The target is a YqcC-like domain-containing protein from Vibrio. Its binding site combines a loop of hydrophobic and acidic residues with neighbouring helices, and the binder is an antibody Fv.

Target sequence: MTNTSTLTGLLRQLELELKRLGWWDEIPPEPALLQSEMPFAVDTLAPQQWLQWIFIARIQQMMAQGASLPKGFLLTPYFEEAWKEQRDTQTLLSILRTIDEVSQ

Starting Fv: VH: QVQLVQSGAEVKKPGSSVKVSCKASGYTSLLYIISWVRQAPGQGLEYLGYILIVVGETNYNEKFKGRVTITADKSTSTAYMELSSLRSEDTAVYYCARHSLKRGEARSLEVWGQGTMVTVSS VL: DVVMTQSPLSLPVTLGQPASISCRSSQSLLNFFGNYSLNWFQQRPGQSPRRLIYKASTRASGVPDRFSGSGSGTDFTLKISRVEAEDVGVYYCMQGTQLPFTFGQGTKLEIK

This is the structural model for those sequences.
Amino acid sequence: MTNTSTLTGLLRQLELELKRLGWWDEIPPEPALLQSEMPFAVDTLAPQQWLQWIFIARIQQMMAQGASLPKGFLLTPYFEEAWKEQRDTQTLLSILRTIDEVSQ
Amino acid sequence: QVQLVQSGAEVKKPGSSVKVSCKASGYTSLLYIISWVRQAPGQGLEYLGYILIVVGETNYNEKFKGRVTITADKSTSTAYMELSSLRSEDTAVYYCARHSLKRGEARSLEVWGQGTMVTVSS
Amino acid sequence: DVVMTQSPLSLPVTLGQPASISCRSSQSLLNFFGNYSLNWFQQRPGQSPRRLIYKASTRASGVPDRFSGSGSGTDFTLKISRVEAEDVGVYYCMQGTQLPFTFGQGTKLEIK
């Protein structure tokens, strides 16, 4: 069961950390790139682009509409592997682990 | 050098299930997608679905939804395809294939396994 | 589902002569990046499929330059400039623009 206020706080932390790393964009990707049917949009988006423009955006939209929040997120394994050669991602990964844990 | 090695041939009775394995070797990353494709004797190729190994996320051809299950064990870099409620028309060679790893090219089946013959007969 | 139609289905060719295989899709194969998600595979007798061409015209690594792909929109062609004995097999096109991926019926190439 996912707690809405807990998830809201975690999404805010995620946004702030993406901004600290310079990975929060003001201009969205081309709309067609957001339409990928592949997991994590691996064919069109970088990992941080997927977090900002797909994951965070979708969850915020669901909360604004009063929809049931999804549970059973499994985010961390993808981002650990995708960022394994990136420096300074430990805080991001910690936030993602917490999201995965609280959504179970 | 990337290789996909599949499990051996299977003979099954109608109504049973089969589970085929596909072990990937030669990779340095778990960020790859494995698709399953089958080929009935003397026939063309038919797409079943895929799995993203690192997280286990799947997509199935709607024609097979409800009968096909694709799973993975990332600790052994192995994907599995299970087909249930077998019928004689499910007799085919089942292939696994890895998608291209390059962004913009991930809609292509770059590396193929050797195939697994599954025979369904009473 | 996107329907892929190949012609011819049987292609006897004299050794050393050119061969041409057509593939037509029921809708455009233009992808997000402005290229075509059209693939060509070769299946030699008793073997697994092997990728020859992707993005309609890009030759896969290790594929001889006598193989070439062309086309756009819904109409695509695989050409073999000079057929060799090792080219015997079945050739398939596949679209990757929409899931599920779909294949043409196959073209059996034989030396006559």

All structures and outcomes here are computed predictions, and none has been checked by experiment. Numbering runs sequentially along each chain, not by an antibody scheme.

At the start, heavy-chain CDR-H1 faces target Tyr78, Glu81 and Ala82, while CDR-H2 covers target Met38 to Phe40 and reaches Tyr78. CDR-H3 and light-chain CDR-L1 meet around target Asp43 and Thr44. Each candidate is built from, and compared with, the best design so far, which I call the reference.

Heavy-chain Arg103Tyr + light-chain Phe32Ile is predicted to make the binder far less sticky. In the reference, the arginine lies along target Asp43 to Ala46, and the phenylalanine rests on target Ala32, Leu33 and Thr44. The candidate has no reliable pose, so the loss can't be traced to either mutation.

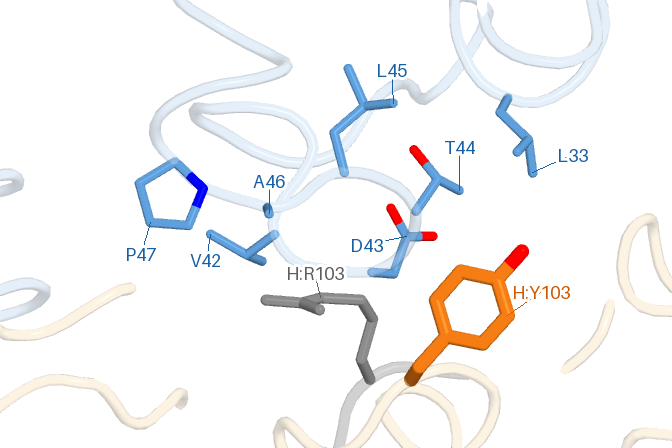
Heavy-chain Arg103Tyr, with the old side chain gray, the new one orange, and target residues including Asp43 to Ala46 blue. Dashes in these pictures mark polar contacts in a single prediction; the text follows the consensus of the predictions, so the two can differ.

Heavy-chain Tyr50Lys yields a much looser binder in the model. This CDR-H2 tyrosine sits against target Met38 and Pro39. The candidate can't be placed with confidence, but replacing a broad ring with a flexible, charged side chain probably suits that nonpolar patch poorly.

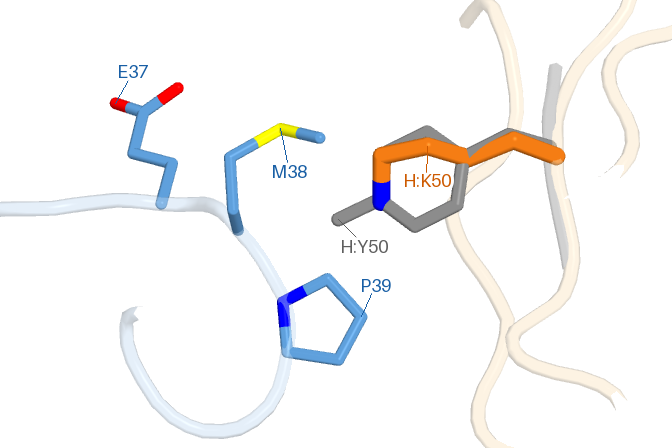
Heavy-chain Tyr50Lys beside target Glu37, Met38 and Pro39.

For heavy-chain Thr28Tyr + Leu30Lys, predicted binding is weakened relative to the reference. Both original CDR-H1 residues hydrogen-bond through their backbones, Thr28 to target Lys84 and Leu30 to target Glu81, which the leucine also leans on. Lysine near glutamate sounds attractive, but there is no dependable pose to support a salt bridge.

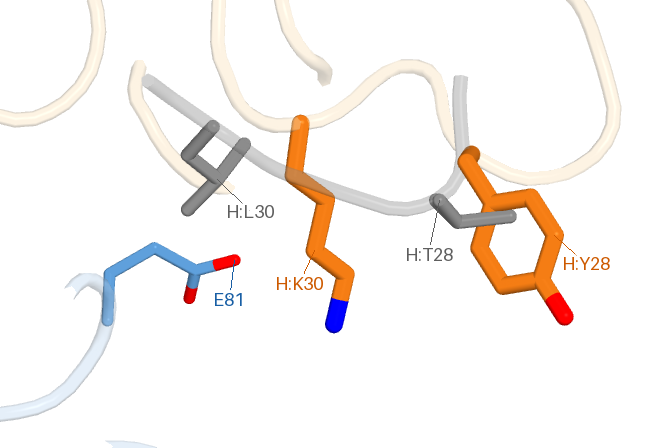
Heavy-chain Thr28Tyr + Leu30Lys, overlaid on the reference pose near target Glu81.

Heavy-chain Leu31Tyr + Arg103Tyr leaves the modelled binder far less sticky. Leu31 normally nestles against target Tyr78, Glu81 and Ala82, while Arg103 follows the target loop. Rigid rings may fit poorly at either spot, though the candidate's placement is too uncertain to tell.

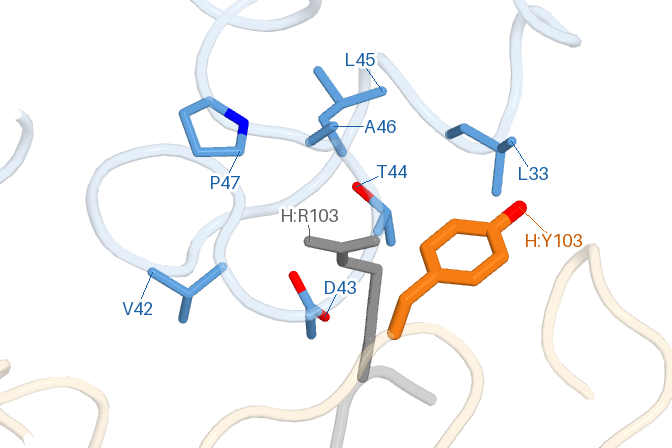
Heavy-chain Arg103Tyr, overlaid on the reference pose along target Val42 to Pro47.

Heavy-chain Leu31Ile + Arg103Lys yields a tighter predicted binder and becomes the reference. Ile31 keeps the same helical partners. Lys103 hydrogen-bonds to the backbone of target Val42 and Leu45 and lies against Val42 to Thr44, while heavy-chain Ser29 loses its hydrogen bond to target Glu81. Lysine's amino group is a good donor for backbone carbonyls, but the gain could equally come from isoleucine's shape.

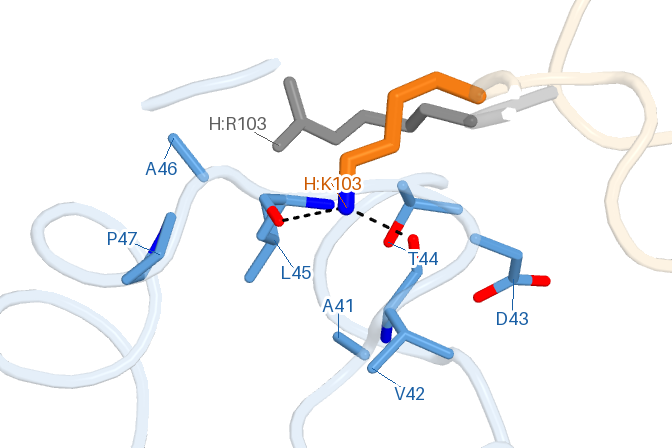
Heavy-chain Arg103Lys among target Val42, Asp43, Thr44 and Leu45.

With heavy-chain Leu30Ile + Val55Ile, computed binding is greatly weakened. Leu30 contacts target Glu81, and Val55 in CDR-H2 touches target Phe40 and Tyr78. These look like mild changes, yet one moves a branch next to the backbone and the other adds bulk beside aromatic rings. No trustworthy pose emerges to show which matters.

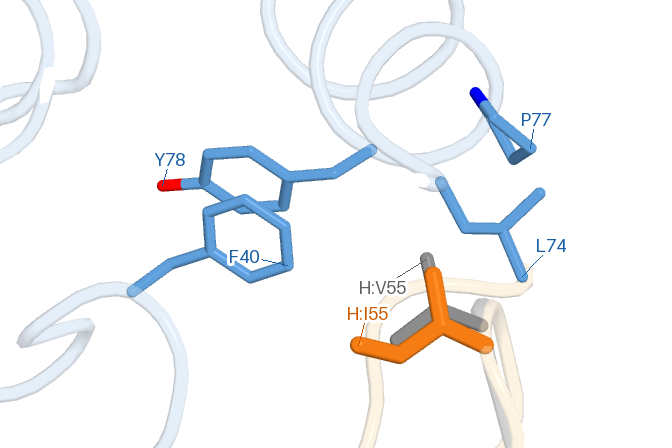
Heavy-chain Val55Ile near target Phe40, Leu74, Pro77 and Tyr78.

Heavy-chain Lys103Arg + Ala106Ile makes the binder stickier in the prediction, and both are carried forward. Arg103 gives up the lysine's hydrogen bonds and again lies along target Asp43 to Ala46. Where Ala106 reached only target Asp43, isoleucine also covers Met38 and Val42, and heavy-chain Arg107 gains a salt bridge to target Glu37. Better burial of that hydrophobic patch is a plausible cause, although Ala106Ile isn't tested alone.

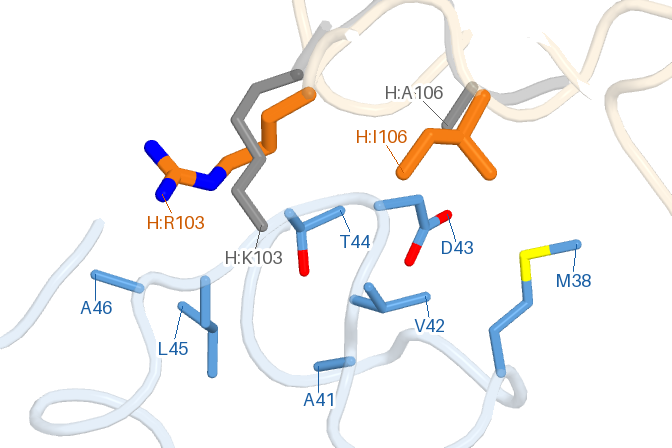
Heavy-chain Lys103Arg + Ala106Ile with target Met38 and Ala41 to Ala46.

Heavy-chain Arg103Phe + Ile106Gly is expected to yield a much looser binder. Phe103 keeps target Asp43 and Thr44 but loses Leu45 and Ala46, and Gly106 makes no lasting contact. Heavy-chain Leu101 picks up target Val42, while light-chain Phe32 loses target Ser36. CDR-H3 probably suffers from shedding hydrophobic packing, positive charge near an aspartate, or both.

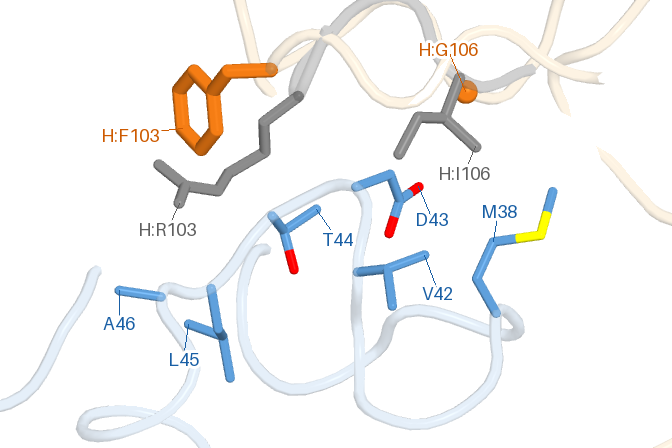
Heavy-chain Arg103Phe + Ile106Gly with target Met38 and Val42 to Ala46.

For heavy-chain Thr28Asn + light-chain Phe33His, the prediction is sharply weakened binding. Asn28 only grazes target Glu81, without the backbone bond to Lys84. His33 trades packing against target Leu33 and Thr44 for a hydrogen bond to the Asp43 backbone. The pose shifts, separating heavy-chain Val55 from target Tyr78 and heavy-chain Arg107 from target Glu37. The new hydrogen bond apparently can't repay those losses.

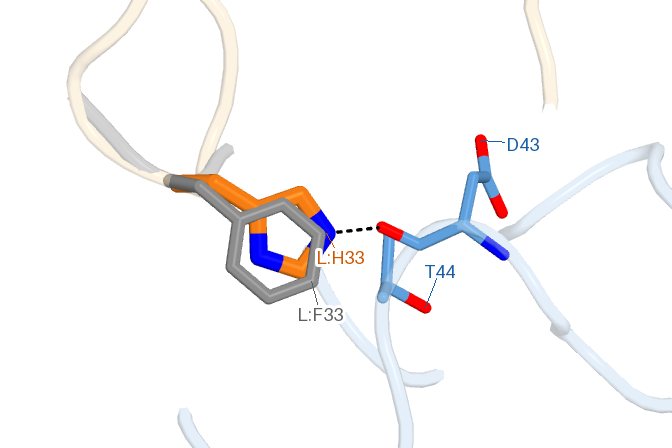
Light-chain Phe33His near target Asp43 and Thr44, with the reference overlaid on the new pose.

Heavy-chain Val54Lys + Glu57Met renders the binder far less sticky in the model. In the reference CDR-H2, Val54 meets target Tyr78 and Glu81, and Glu57 rests on target Pro39. Lysine by an acid and methionine by a proline both seem reasonable, but the candidate has no clear placement and the contacts don't explain the result.

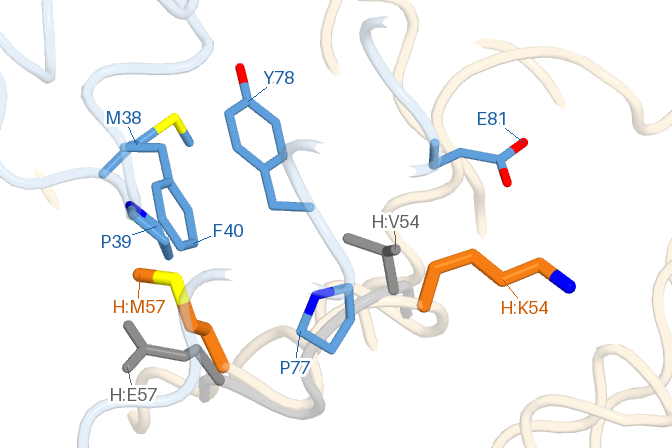
Heavy-chain Val54Lys + Glu57Met, overlaid on the reference pose near target Pro39, Tyr78 and Glu81.

Heavy-chain Ile33Phe yields a tighter binder by prediction and becomes the reference. This CDR-H1 isoleucine touched only target Met38, whereas phenylalanine spans Met38, Pro39 and Val42. As a lone mutation it earns the credit, most likely because the flat ring covers more of the loop's nonpolar surface.

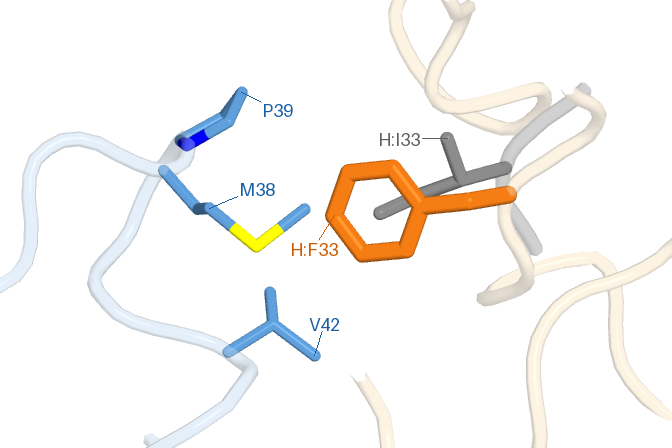
Heavy-chain Ile33Phe against target Met38, Pro39 and Val42.

With heavy-chain Phe33Trp + Val55Tyr, modelled binding falls far below the reference. Both mutations enlarge side chains that already touch the target, Phe33 at the Met38 patch and Val55 at target Phe40 and Tyr78. Crowding is a reasonable guess, with no reliable pose to confirm it.

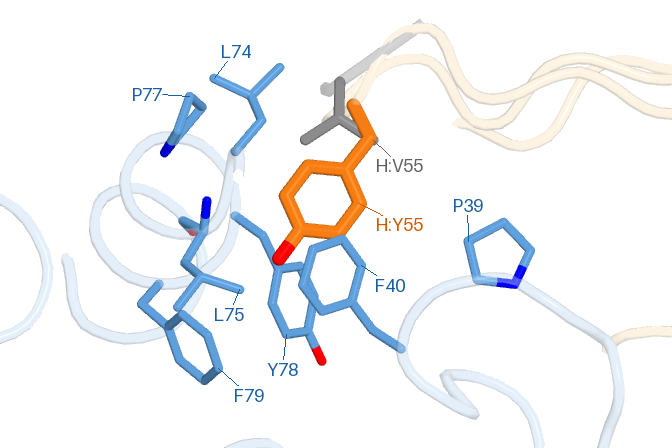
Heavy-chain Val55Tyr, overlaid on the reference pose near target Phe40, Pro77 and Tyr78.

Heavy-chain Tyr50His + Ile106Leu is predicted to leave the binder much less sticky. His50 keeps target Met38 but loses Pro39, and Leu106 keeps target Val42 and Asp43 but loses Met38. Light-chain Phe32 also lets go of target Gln35. A smaller, more polar ring and a relocated branch seem to cover the loop less well.

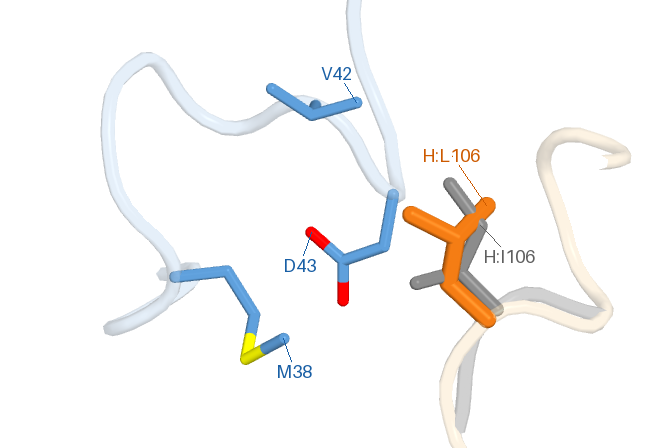
Heavy-chain Ile106Leu beside target Met38, Val42 and Asp43.

Heavy-chain Ile31Trp yields a far looser computed binder. Tryptophan retains target Tyr78 and Glu81 and reaches Val42, but gives up Ala82. Heavy-chain Ser29 regains its hydrogen bond to target Glu81, while light-chain Leu99 loses contact with target Glu37. Those exchanges don't obviously explain so large a drop, but I infer that a compact aliphatic side chain fits this helix better than a large ring.

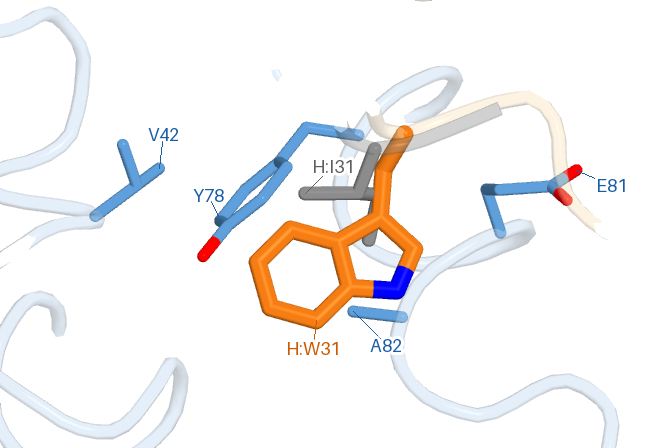
Heavy-chain Ile31Trp among target Val42, Tyr78, Glu81 and Ala82.

For heavy-chain Phe33Tyr + Ile106Thr, expected binding is greatly weakened. Tyr33 still touches target Met38 and Val42 and hydrogen-bonds to the Pro39 backbone, but Thr106 holds only target Asp43. Heavy-chain Ile31 gains target Val42, and heavy-chain Arg107 loses its salt bridge to target Glu37. Both mutations bring hydroxyls to a hydrophobic patch, which may cost more than the hydrogen bond returns.

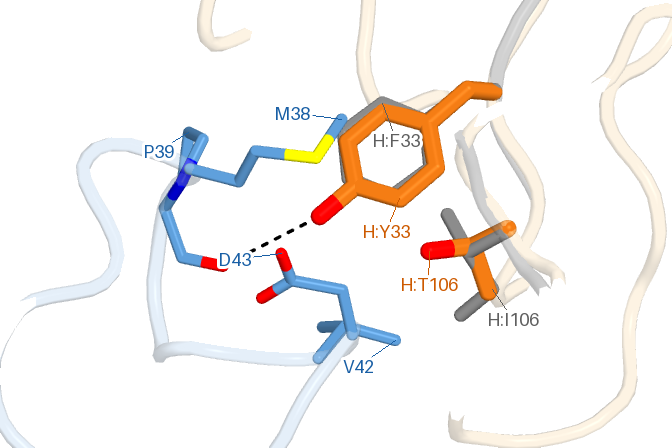
Heavy-chain Phe33Tyr + Ile106Thr with target Met38, Pro39, Val42 and Asp43.

Heavy-chain Leu30Tyr + light-chain Phe33Gln makes the modelled binder far less sticky. The leucine sits on target Glu81, and the phenylalanine on target Leu33 and Thr44. Glutamine would offer less nonpolar surface there, but with paired mutations and an unresolved pose, that explanation is tentative.

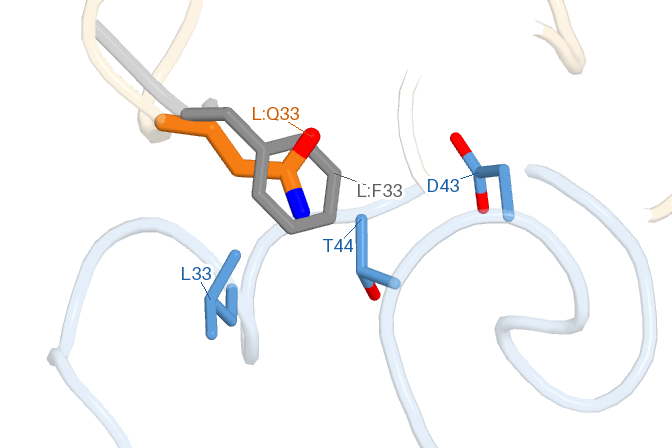
Light-chain Phe33Gln, overlaid on the reference pose near target Leu33, Asp43 and Thr44.

Heavy-chain Phe33Tyr + Val54His yields a much looser predicted binder. It adds a hydroxyl to the ring covering target Met38, Pro39 and Val42, and replaces the valine at target Tyr78 and Glu81 with a larger, polar residue. The new contacts can't be assigned confidently, and tyrosine again shares the result with another mutation.

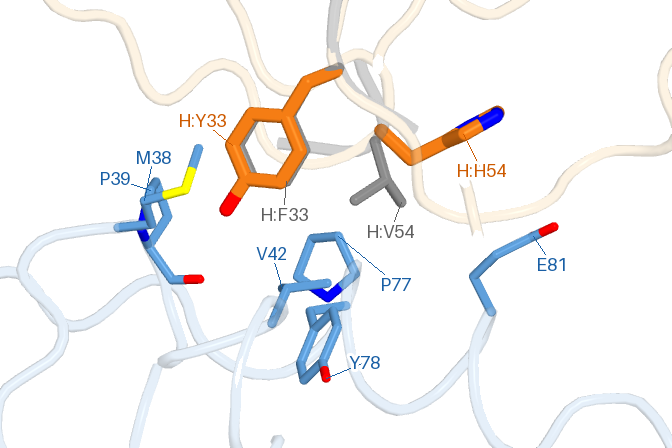
Heavy-chain Phe33Tyr + Val54His, overlaid on the reference pose near target Met38, Pro39, Tyr78 and Glu81.

With heavy-chain Phe33Trp alone, predicted binding is sharply weakened. Phenylalanine's fit against target Met38, Pro39 and Val42 gives way to an uncertain pose. Tryptophan is therefore unfavorable even without Val55Tyr, perhaps because its fused rings exceed the available space.

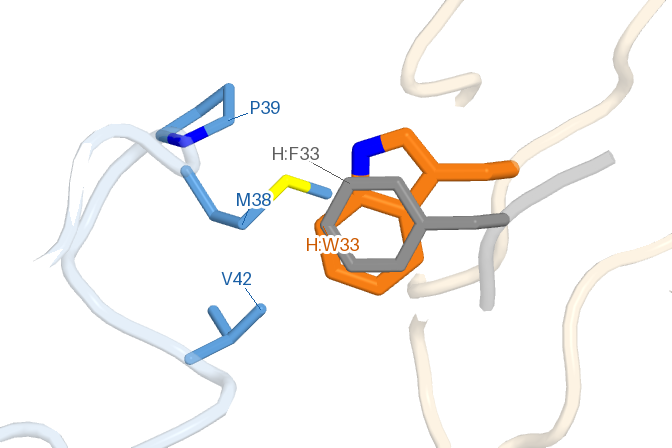
Heavy-chain Phe33Trp beside target Met38, Pro39 and Val42.

The best design overall is the starting Fv with heavy-chain Leu31Ile + Ile33Phe + Ala106Ile. Heavy-chain position 103 is back to arginine, and the light chain is unchanged. It has a confidently modelled interface and is predicted to bind far better than the start.

Final Fv: VH: QVQLVQSGAEVKKPGSSVKVSCKASGYTSLIYFISWVRQAPGQGLEYLGYILIVVGETNYNEKFKGRVTITADKSTSTAYMELSSLRSEDTAVYYCARHSLKRGEIRSLEVWGQGTMVTVSS VL: DVVMTQSPLSLPVTLGQPASISCRSSQSLLNFFGNYSLNWFQQRPGQSPRRLIYKASTRASGVPDRFSGSGSGTDFTLKISRVEAEDVGVYYCMQGTQLPFTFGQGTKLEIK

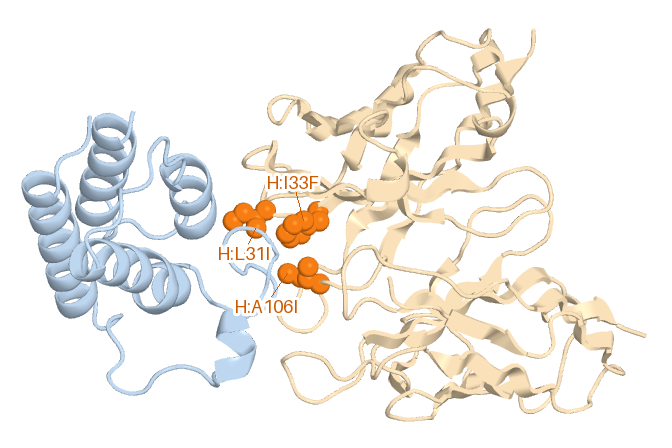
The final complex, with the target pale blue, the binder pale orange, and the side chains of heavy-chain Leu31Ile + Ile33Phe + Ala106Ile as orange spheres.

For this target, the predictions favor closely fitted nonpolar coverage of Met38, Pro39 and Val42. The clearest evidence is for heavy-chain Phe33 and Tyr50, each tested by single mutations, while paired mutations point to isoleucine at heavy-chain 106. Against the target helix around Tyr78 and Glu81, they favor modest aliphatic side chains: heavy-chain Leu30, Ile31, Val54 and Val55.

Near the target loop's acidic residues, the favored designs keep positive charge, with arginine or lysine at heavy-chain 103 and, in the best design, heavy-chain Arg107 bridging to target Glu37 and Asp43. That design also retains backbone hydrogen bonds from heavy-chain Thr28, Leu30 and Gly104, with light-chain Phe32 and Phe33 packed around target Thr44.

The predictions argue most directly against tryptophan at heavy-chain 31 or 33 and lysine at heavy-chain 50. Less certainly, because the mutations came in pairs, they disfavor aromatics at heavy-chain 103, larger residues at heavy-chain 54 and 55, and polar replacements for heavy-chain Ile106 or light-chain Phe33. They favor added bulk only where it fits the surface, and a new hydrogen bond doesn't appear to make up for lost packing.